# An antibody Fv against a bacterial carrier domain-containing protein

The target was a bacterial carrier domain-containing protein.

Target sequence: MEQKIIGIILHEVSELNEQLDHKVAIENGENAGLYGLTGVLDSLGLVTLIVAVEQAIEDELGLAISLADERAMSQKNSPFRTIGTLADYIVKVSQEEA

Starting Fv: VH: EVQLVQSGAEVKKPGASVKVSCKASGYPFLFFFMYWVRQAPGQGLEWIGEILPVLLTTNFNEKFKSRATLTVDTSTSTAYLELSSLRSEDTAVYYCARGHFLVYWGQGTLVTVSS VL: DIQMTQSPSSLSASVGDRVTITCKASQNIRKFLAWFQQKPGKAPKGLIRSANKLESGVPSRFSGSGSGTDFTLTISSLQPEDFATYYCQQAVSDHRTFGQGTKVEIK

Predicted starting complex, target first:
Amino acid sequence: MEQKIIGIILHEVSELNEQLDHKVAIENGENAGLYGLTGVLDSLGLVTLIVAVEQAIEDELGLAISLADERAMSQKNSPFRTIGTLADYIVKVSQEEA
Amino acid sequence: EVQLVQSGAEVKKPGASVKVSCKASGYPFLFFFMYWVRQAPGQGLEWIGEILPVLLTTNFNEKFKSRATLTVDTSTSTAYLELSSLRSEDTAVYYCARGHFLVYWGQGTLVTVSS
Amino acid sequence: DIQMTQSPSSLSASVGDRVTITCKASQNIRKFLAWFQQKPGKAPKGLIRSANKLESGVPSRFSGSGSGTDFTLTISSLQPEDFATYYCQQAVSDHRTFGQGTKVEIK
Repeated sequence: MEQKIIGIILHEVSELNEQLDHKVAIENGENAGLYGLTGVLDSLGLVTLIVAVEQAIEDELGLAISLADERAMSQKNSPFRTIGTLADYIVKVSQEEA
Repeated sequence: EVQLVQSGAEVKKPGASVKVSCKASGYPFLFFFMYWVRQAPGQGLEWIGEILPVLLTTNFNEKFKSRATLTVDTSTSTAYLELSSLRSEDTAVYYCARGHFLVYWGQGTLVTVSS
Repeated sequence: DIQMTQSPSSLSASVGDRVTITCKASQNIRKFLAWFQQKPGKAPKGLIRSANKLESGVPSRFSGSGSGTDFTLTISSLQPEDFATYYCQQAVSDHRTFGQGTKVEIK
């Protein structure tokens, strides 16, 4: 499951990169920085990515999840720091929705 | 529009190897797992393994892990299954498939192993 | 490994009959189940994903239900083109496993 989610995130990040001056380093795989001190996305970029990932997860995996909630947005331990932390968070949220 | 086109039928002797190709189109090849499944004559479906092209991540059925190799050529959007040390019980139709629920299938490649 | 058990192994039915095929998983697979149709000499064709979501182009006479361990494929009014072998598949684990198949034959 997690490996499938990582692939989906990499795809959506690669699409978003077409529009970025400073691209997310998808070659780093799950260690690629997204948002925060080591990330390249601003708030608009992050929201754009989250919406795309939510839709892609539902389309590919049949899971209806919500990633933009107050718990997730509030801290340096944000699940949006890297592709890997986002994938871990999606796995966690998908198990809660089950 | 998703299409998976496989290489033609093969006849092999025991102990040989076979390499089946699967050319993909109509979707982002790099970012989705390609799955390999086989079906022996008159029998059900058996999962062999899978590969994620962008990271070269592989997962295998333990039954095949020592004999199966999965590779990709990203310039041609083509996945390959190589199965070595063939036996007569490896006679089957070999399929590539795509999607988490294996929705899209190649047409199949018959591999016949006979002495 | 997660074992998938289909029943019946085969059935005979007439055009217009309601056909029900069941698939039982050896452990909870939530809704990660797919149904496939296969005709002789052809590749399997995906019918249903996520237990109950019809694939594009699949006639509405096909439906799926269930979650957890017990799943059902229903054909509400069997058509001549529906005589085939049907398989279920679990997609919860990396090691994919399939039911042994159910052959639907003309009576």

All structures and binding outcomes here were computational predictions, and none was measured.

## The heavy-chain loops and the N-terminal helix

The first mutant combined H:F32Y, H:T57Y and L:V92Y, and predicted affinity rose. (H: and L: mark the heavy and light chains, each numbered sequentially; target residues have no prefix.) In CDR-H1, H:Y32 kept the phenylalanine's packing against H11 and E60 and also reached I8. A ring with a polar tip plausibly suited this partly charged surface.

In CDR-H2, H:Y57 lay against Q3 as the threonine had, while position L:92 made no lasting contact before or after. Elsewhere, H:H100 gained packing on K4, and L:D94 lost its salt bridge to that lysine. No substitution could be credited alone, and all three entered the parent sequence.

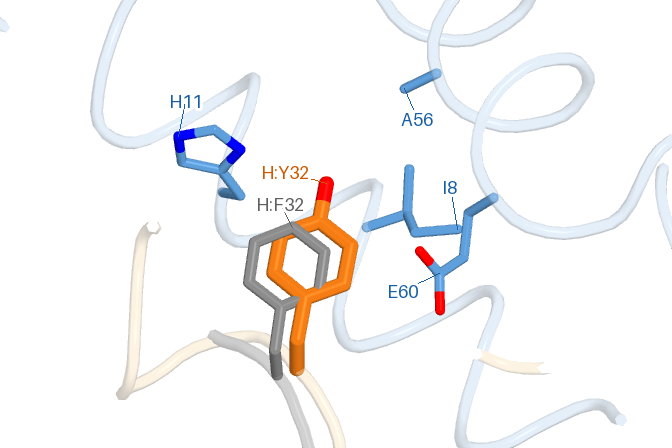
H:F32Y beside target I8, H11, A56 and E60, with the old side chain gray, the new one orange and target residues blue. Dashes in these pictures mark polar contacts in a single prediction; the text goes by what most predictions agree on, which may be fewer bonds.

With H:F31S, H:L55W and H:R98T, the mutant was far inferior by the score. In the parent sequence, H:F31 covered L10, H11 and S14, H:L55 touched L10, and H:R98 formed a salt bridge with E60. The mutant could not be placed reliably, so I could only suspect the loss of ring and charge, or the tryptophan's bulk.

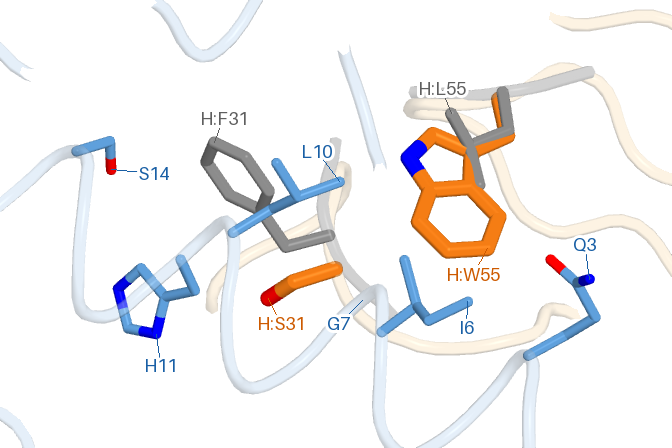
H:L55W and H:F31S laid onto the parent pose, near target G7, L10, H11 and S14.

Pairing H:Y32R with H:L52F made predicted affinity fall steeply, and the binding mode was again uncertain. Arginine removed the ring that had rested on I8, H11 and E60. H:L52 had sat against G7, where the lack of a side chain allows a close approach to the helix, and a rigid phenyl group may have fitted less well.

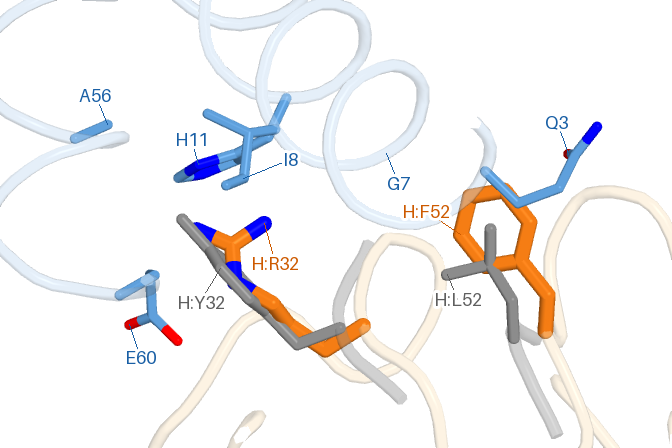
H:Y32R and H:L52F with target G7, I8, H11 and E60.

The CDR-H2 substitutions H:L55A and H:Y57S were far inferior by the score. Alanine no longer reached L10, and serine only grazed Q3. H:Y32 also lost its packing on H11, and H:H100 its packing on E60, although L:R30 gained A98. Shortening both side chains probably left this edge of the interface poorly supported.

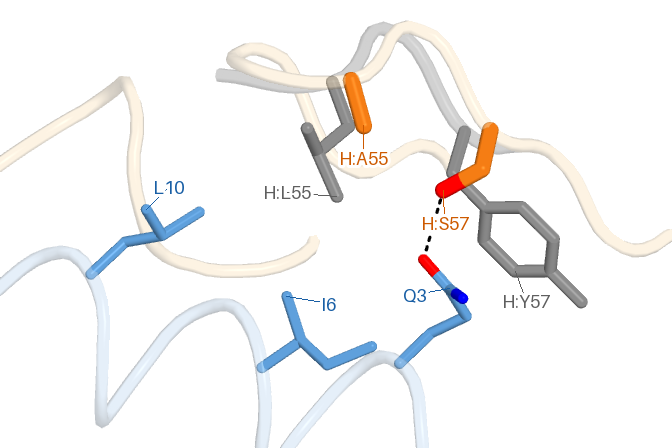
H:L55A and H:Y57S facing target Q3, I6 and L10.

## CDR-H3 and the patch around E60

Predicted affinity fell sharply with H:F101V and the framework substitution L:R49T. H:F101 had packed against L61, and L:R49 had donated a hydrogen bond to the D59 backbone. The shorter, branched replacements would be expected to reach these partners poorly, but no trustworthy complex emerged to show it.

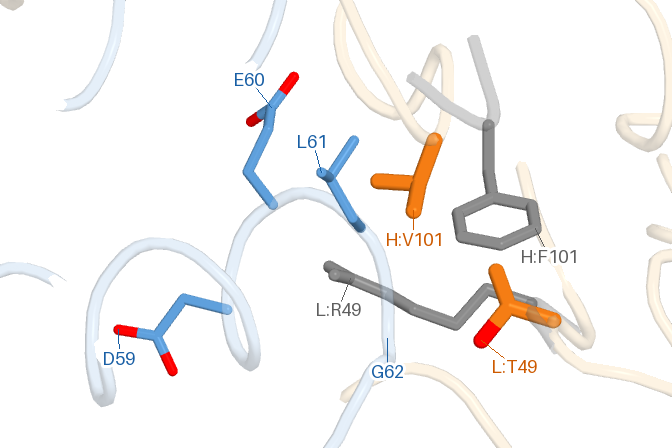
H:F101V and L:R49T superposed on the parent pose, beside target D59, E60, L61 and G62.

A mutant carrying H:Y32T and H:H100E scored as far inferior to the parent sequence. The glutamate still packed against K4, E60 and L61 and formed a salt bridge with K4, but the backbone hydrogen bond to E60 disappeared. H:T32 made no stable contact, H:Y35 came off K4, and the H:R98 salt bridge to E60 broke. The new ion pair apparently could not offset these losses, and a carboxylate beside E60 may itself have been unfavorable.

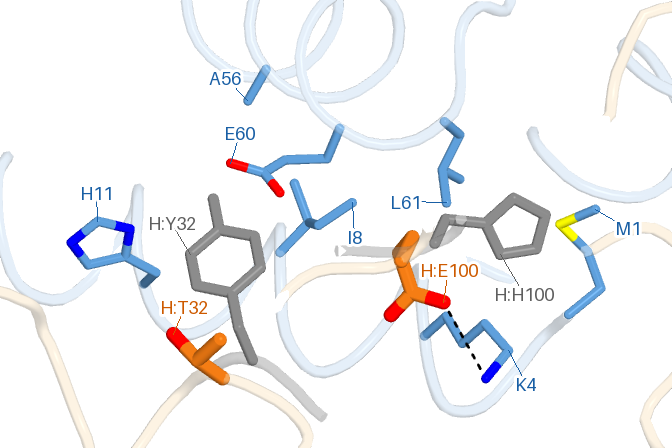
H:H100E and H:Y32T among target K4, I8, H11, E60 and L61.

## The CDR-H1 aromatics and their surroundings

H:F31L together with H:Y57D brought a large fall in predicted affinity. The substitutions removed the rings lying on L10, H11 and S14 and on Q3, respectively. Leucine is hydrophobic but lacks a flat face, and aspartate is costly to shield from water. Either could have mattered, but the modelled complex was too uncertain to tell.

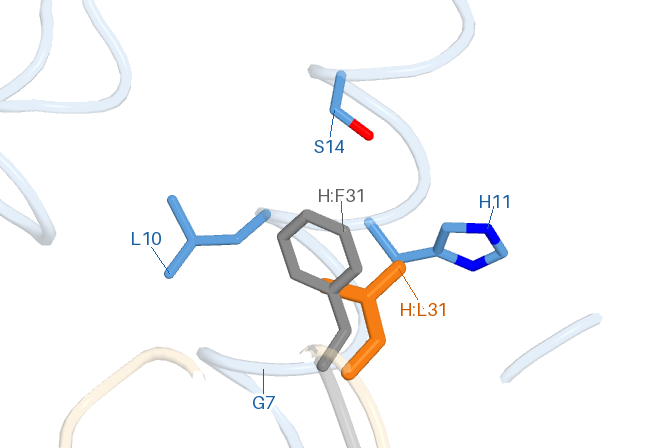
H:F31L placed on the parent pose, against target G7, L10, H11 and S14.

The triple mutant H:Y32M, H:L55F and H:Y57V was far inferior by the score. H:F55 kept L10 and added G29, H:V57 stayed on Q3, and L:R30 picked up A98. The visible loss was at H:32, where methionine merely brushed H11 and left I8 and E60. That suggested a flexible chain was a poor replacement for the ring, though the substitution was not isolated.

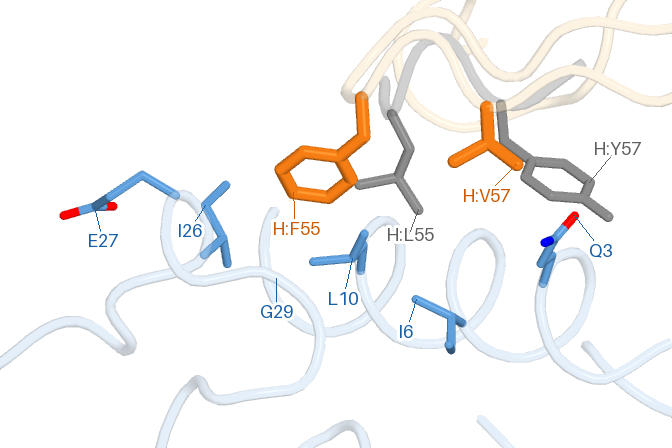
H:L55F and H:Y57V near target Q3, I6, L10 and G29.

When H:F31M was combined with L:R96Y, predicted affinity fell a long way. Locally, the CDR-L3 tyrosine looked attractive, since it replaced a positive charge near K4 with a hydrogen bond. H:Y35 also bonded to K4, and the light chain gained packing on L61 and A98. However, H:M31 held L10 and H11 without S14, H:Y32 left I8 and E60, and H:R98 lost its salt bridge. Those heavy-chain contacts seemed to outweigh the gains.

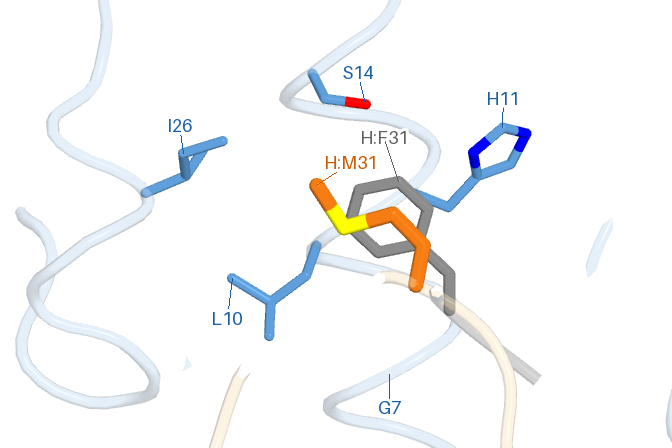
H:F31M alongside target L10, H11, S14 and I26.

By the score, the combination of H:F33Y, H:L52Y and L:R30Y was also far inferior. H:Y33 retained K4 but lost Q3, while H:Y52 hydrogen-bonded to the G7 backbone and extended its packing to L10. L:Y30 exchanged a hydrogen bond to the S94 backbone for packing on Q95 and A98. Other contacts appeared, including H:F31 on I26, but H:Y32 lost I8 and E60, and H:L55 lost L10. The tyrosines may have made their contacts by shifting other residues off theirs.

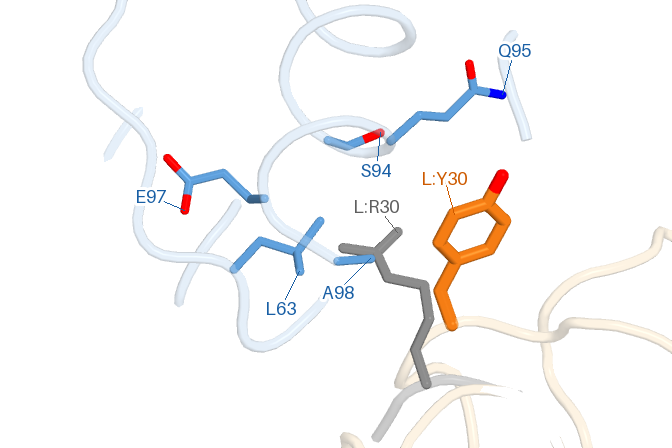
L:R30Y next to target L63, S94, Q95 and A98.

Predicted affinity fell with H:Y32M and L:D94K. Methionine only skimmed E60 in place of the tyrosine's broad contact, the H:R98 salt bridge was lost, and H:Y35 traded packing on K4 for a hydrogen bond. L:K94 gave up the aspartate's hydrogen bond to the M1 backbone and found no partner. A positive charge was probably ill suited to the neighborhood of K4.

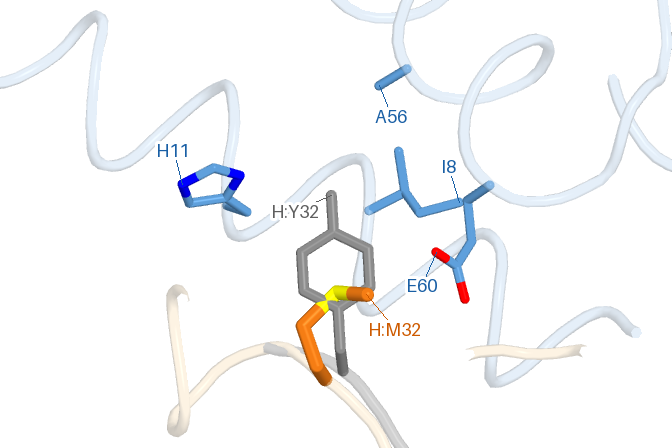
H:Y32M with target I8, H11, A56 and E60.

The CDR-H1 pair H:F31L and H:F33Q proved far inferior by the score, with no dependable placement on the target. Between them, the two phenylalanines had covered the helix from Q3 and K4 to S14. Smaller side chains, one of them polar, presumably could not reproduce that surface.

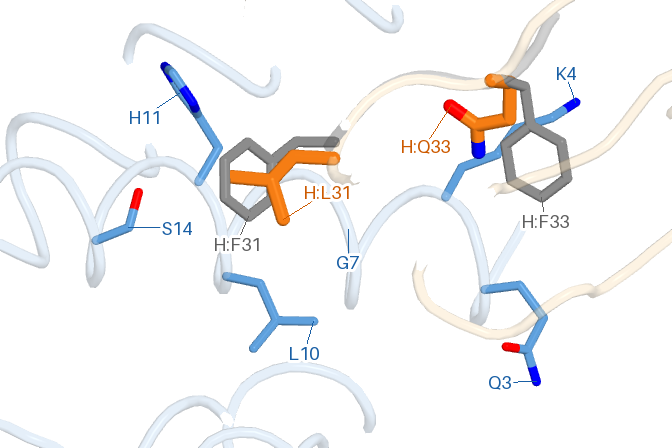
H:F31L and H:F33Q along target Q3, K4, L10, H11 and S14.

## The target's termini and the light-chain edge

With H:H100F and L:N52G, predicted affinity rose. The phenylalanine preserved the histidine's packing on K4, E60 and L61 and the backbone hydrogen bond to E60, and it also reached M1. L:D94 regained its salt bridge to K4. A larger, nonpolar ring plausibly suited a site lined by methionine, leucine and the aliphatic stems of charged residues. Position L:52 in CDR-L2 had no persistent contact in either form, but an indirect effect of glycine could not be excluded. Both substitutions joined the parent sequence.

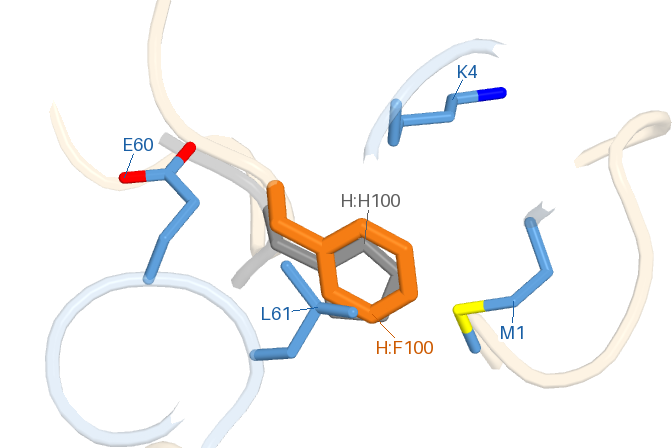
H:H100F among target M1, K4, E60 and L61.

The mutant with H:L55K and L:R30K was superior by the score to this new parent sequence. H:K55 gave up packing on L10 for a hydrogen bond to Q3, whereas the earlier alanine had offered nothing in exchange. In CDR-L1, L:K30 stayed against A98 and bonded to the backbone of Q95 instead of S94.

L:F32 also gained A98, and L:R49 and L:S50 formed hydrogen bonds to the backbones of E60 and L61, respectively, although H:F100 lost its packing on E60. I read this as a closer seating of the light chain, without being able to assign it to either lysine. Both were carried forward.

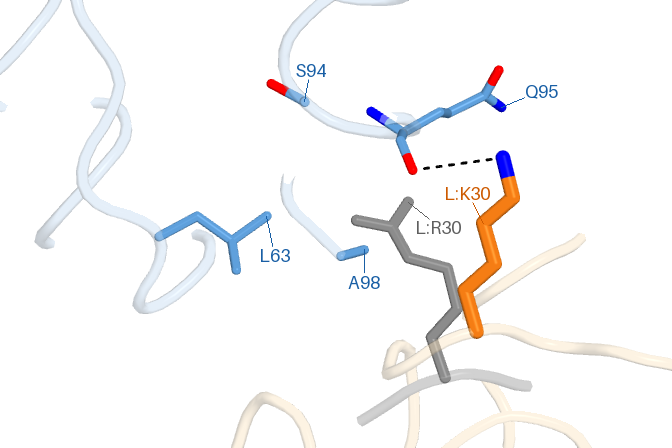
L:R30K beside target L63, S94, Q95 and A98.

## CDR-H2 and the heavy-chain rim

Introducing H:E50Y and H:K55Q caused a steep fall in predicted affinity. H:E50 had formed a salt bridge with K4, which a neutral tyrosine could not supply. Glutamine could in principle have kept the hydrogen bond to Q3, so I suspected the missing carboxylate, but there was no reliable pose to check.

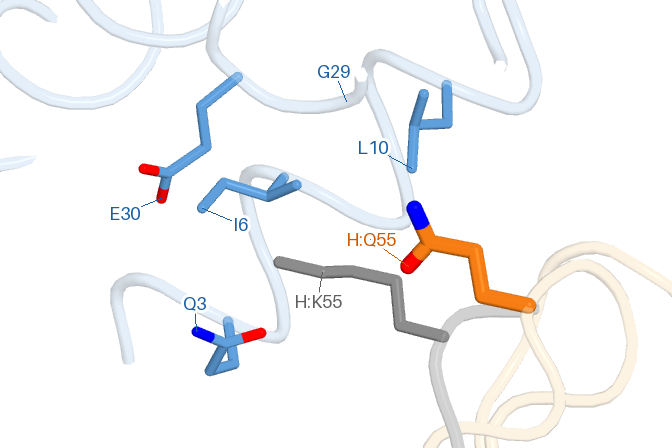
H:K55Q near target Q3, I6, L10 and E30.

H:F31I with H:L52S was far inferior by the score, and its position on the target remained unresolved. Isoleucine replaced the ring over L10, H11 and S14, and serine removed the nonpolar bulk against G7. Every replacement of H:F31 had accompanied a large fall, which pointed to a need for the ring, although each came with another substitution.

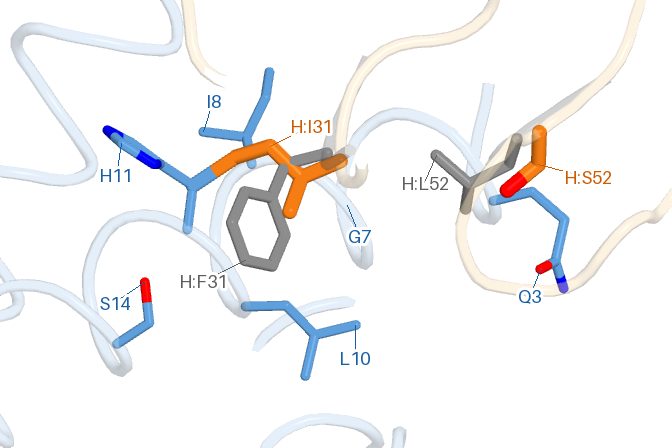
H:F31I and H:L52S opposite target G7, L10, H11 and S14.

Predicted affinity was essentially unchanged by H:P28A and H:Y57T, and the parent sequence was kept. Alanine packed on H11 as proline had. Threonine made only glancing contact with Q3, while H:Y32 gained packing and a hydrogen bond with H11. Neither the proline nor H:Y57 seemed essential in this background, though opposing effects could have cancelled.

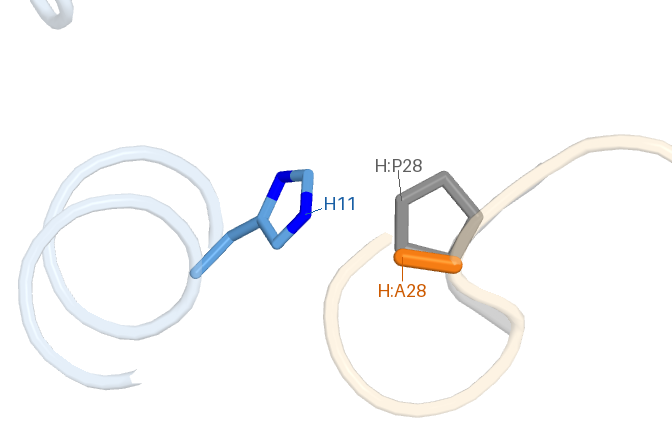
H:P28A against target H11.

## The whole interface

The best design carried H:F32Y, H:L55K, H:T57Y, H:H100F, L:R30K, L:N52G and L:V92Y. It was far superior to the starting Fv by the score, and its interface was predicted with confidence.

Final Fv: VH: EVQLVQSGAEVKKPGASVKVSCKASGYPFLFYFMYWVRQAPGQGLEWIGEILPVKLYTNFNEKFKSRATLTVDTSTSTAYLELSSLRSEDTAVYYCARGFFLVYWGQGTLVTVSS VL: DIQMTQSPSSLSASVGDRVTITCKASQNIKKFLAWFQQKPGKAPKGLIRSAGKLESGVPSRFSGSGSGTDFTLTISSLQPEDFATYYCQQAYSDHRTFGQGTKVEIK

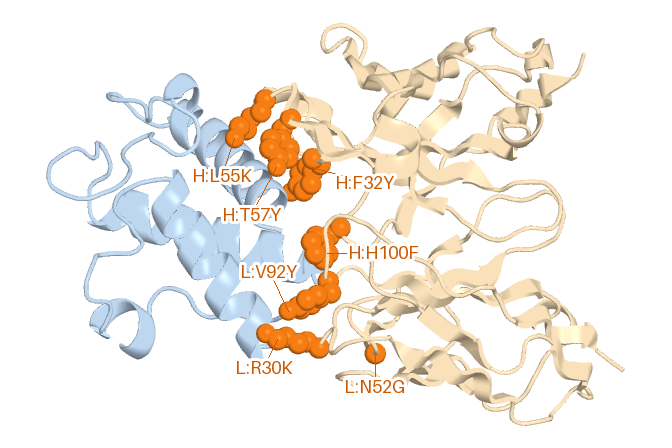
The final complex, with the target pale blue, the binder pale orange and side chains that differ from the start as orange spheres.

The predictions favored an aromatic surface along the target's N-terminal helix: H:F31 over L10, H11 and S14, H:Y32 between I8 and E60, and H:F33 on Q3 and K4, with a leucine at H:52 against G7. They also favored phenylalanines at H:100 and H:101 around L61. Complementary charges accompanied these rings, with H:E50 and L:D94 meeting K4 and H:R98 meeting E60.

At the edges, the preferred designs used hydrogen-bond donors: H:K55 for Q3, and L:K30, L:R49 and L:S50 for exposed target backbone. H:28 and H:57 appeared more tolerant.

Since substitutions always came in groups, the cautions remained inferences. The predictions argued against replacing the CDR-H1 rings with aliphatic or polar side chains, removing the charged partners of K4 and E60, or gaining a new contact at the expense of the seating of H:Y32 and H:R98.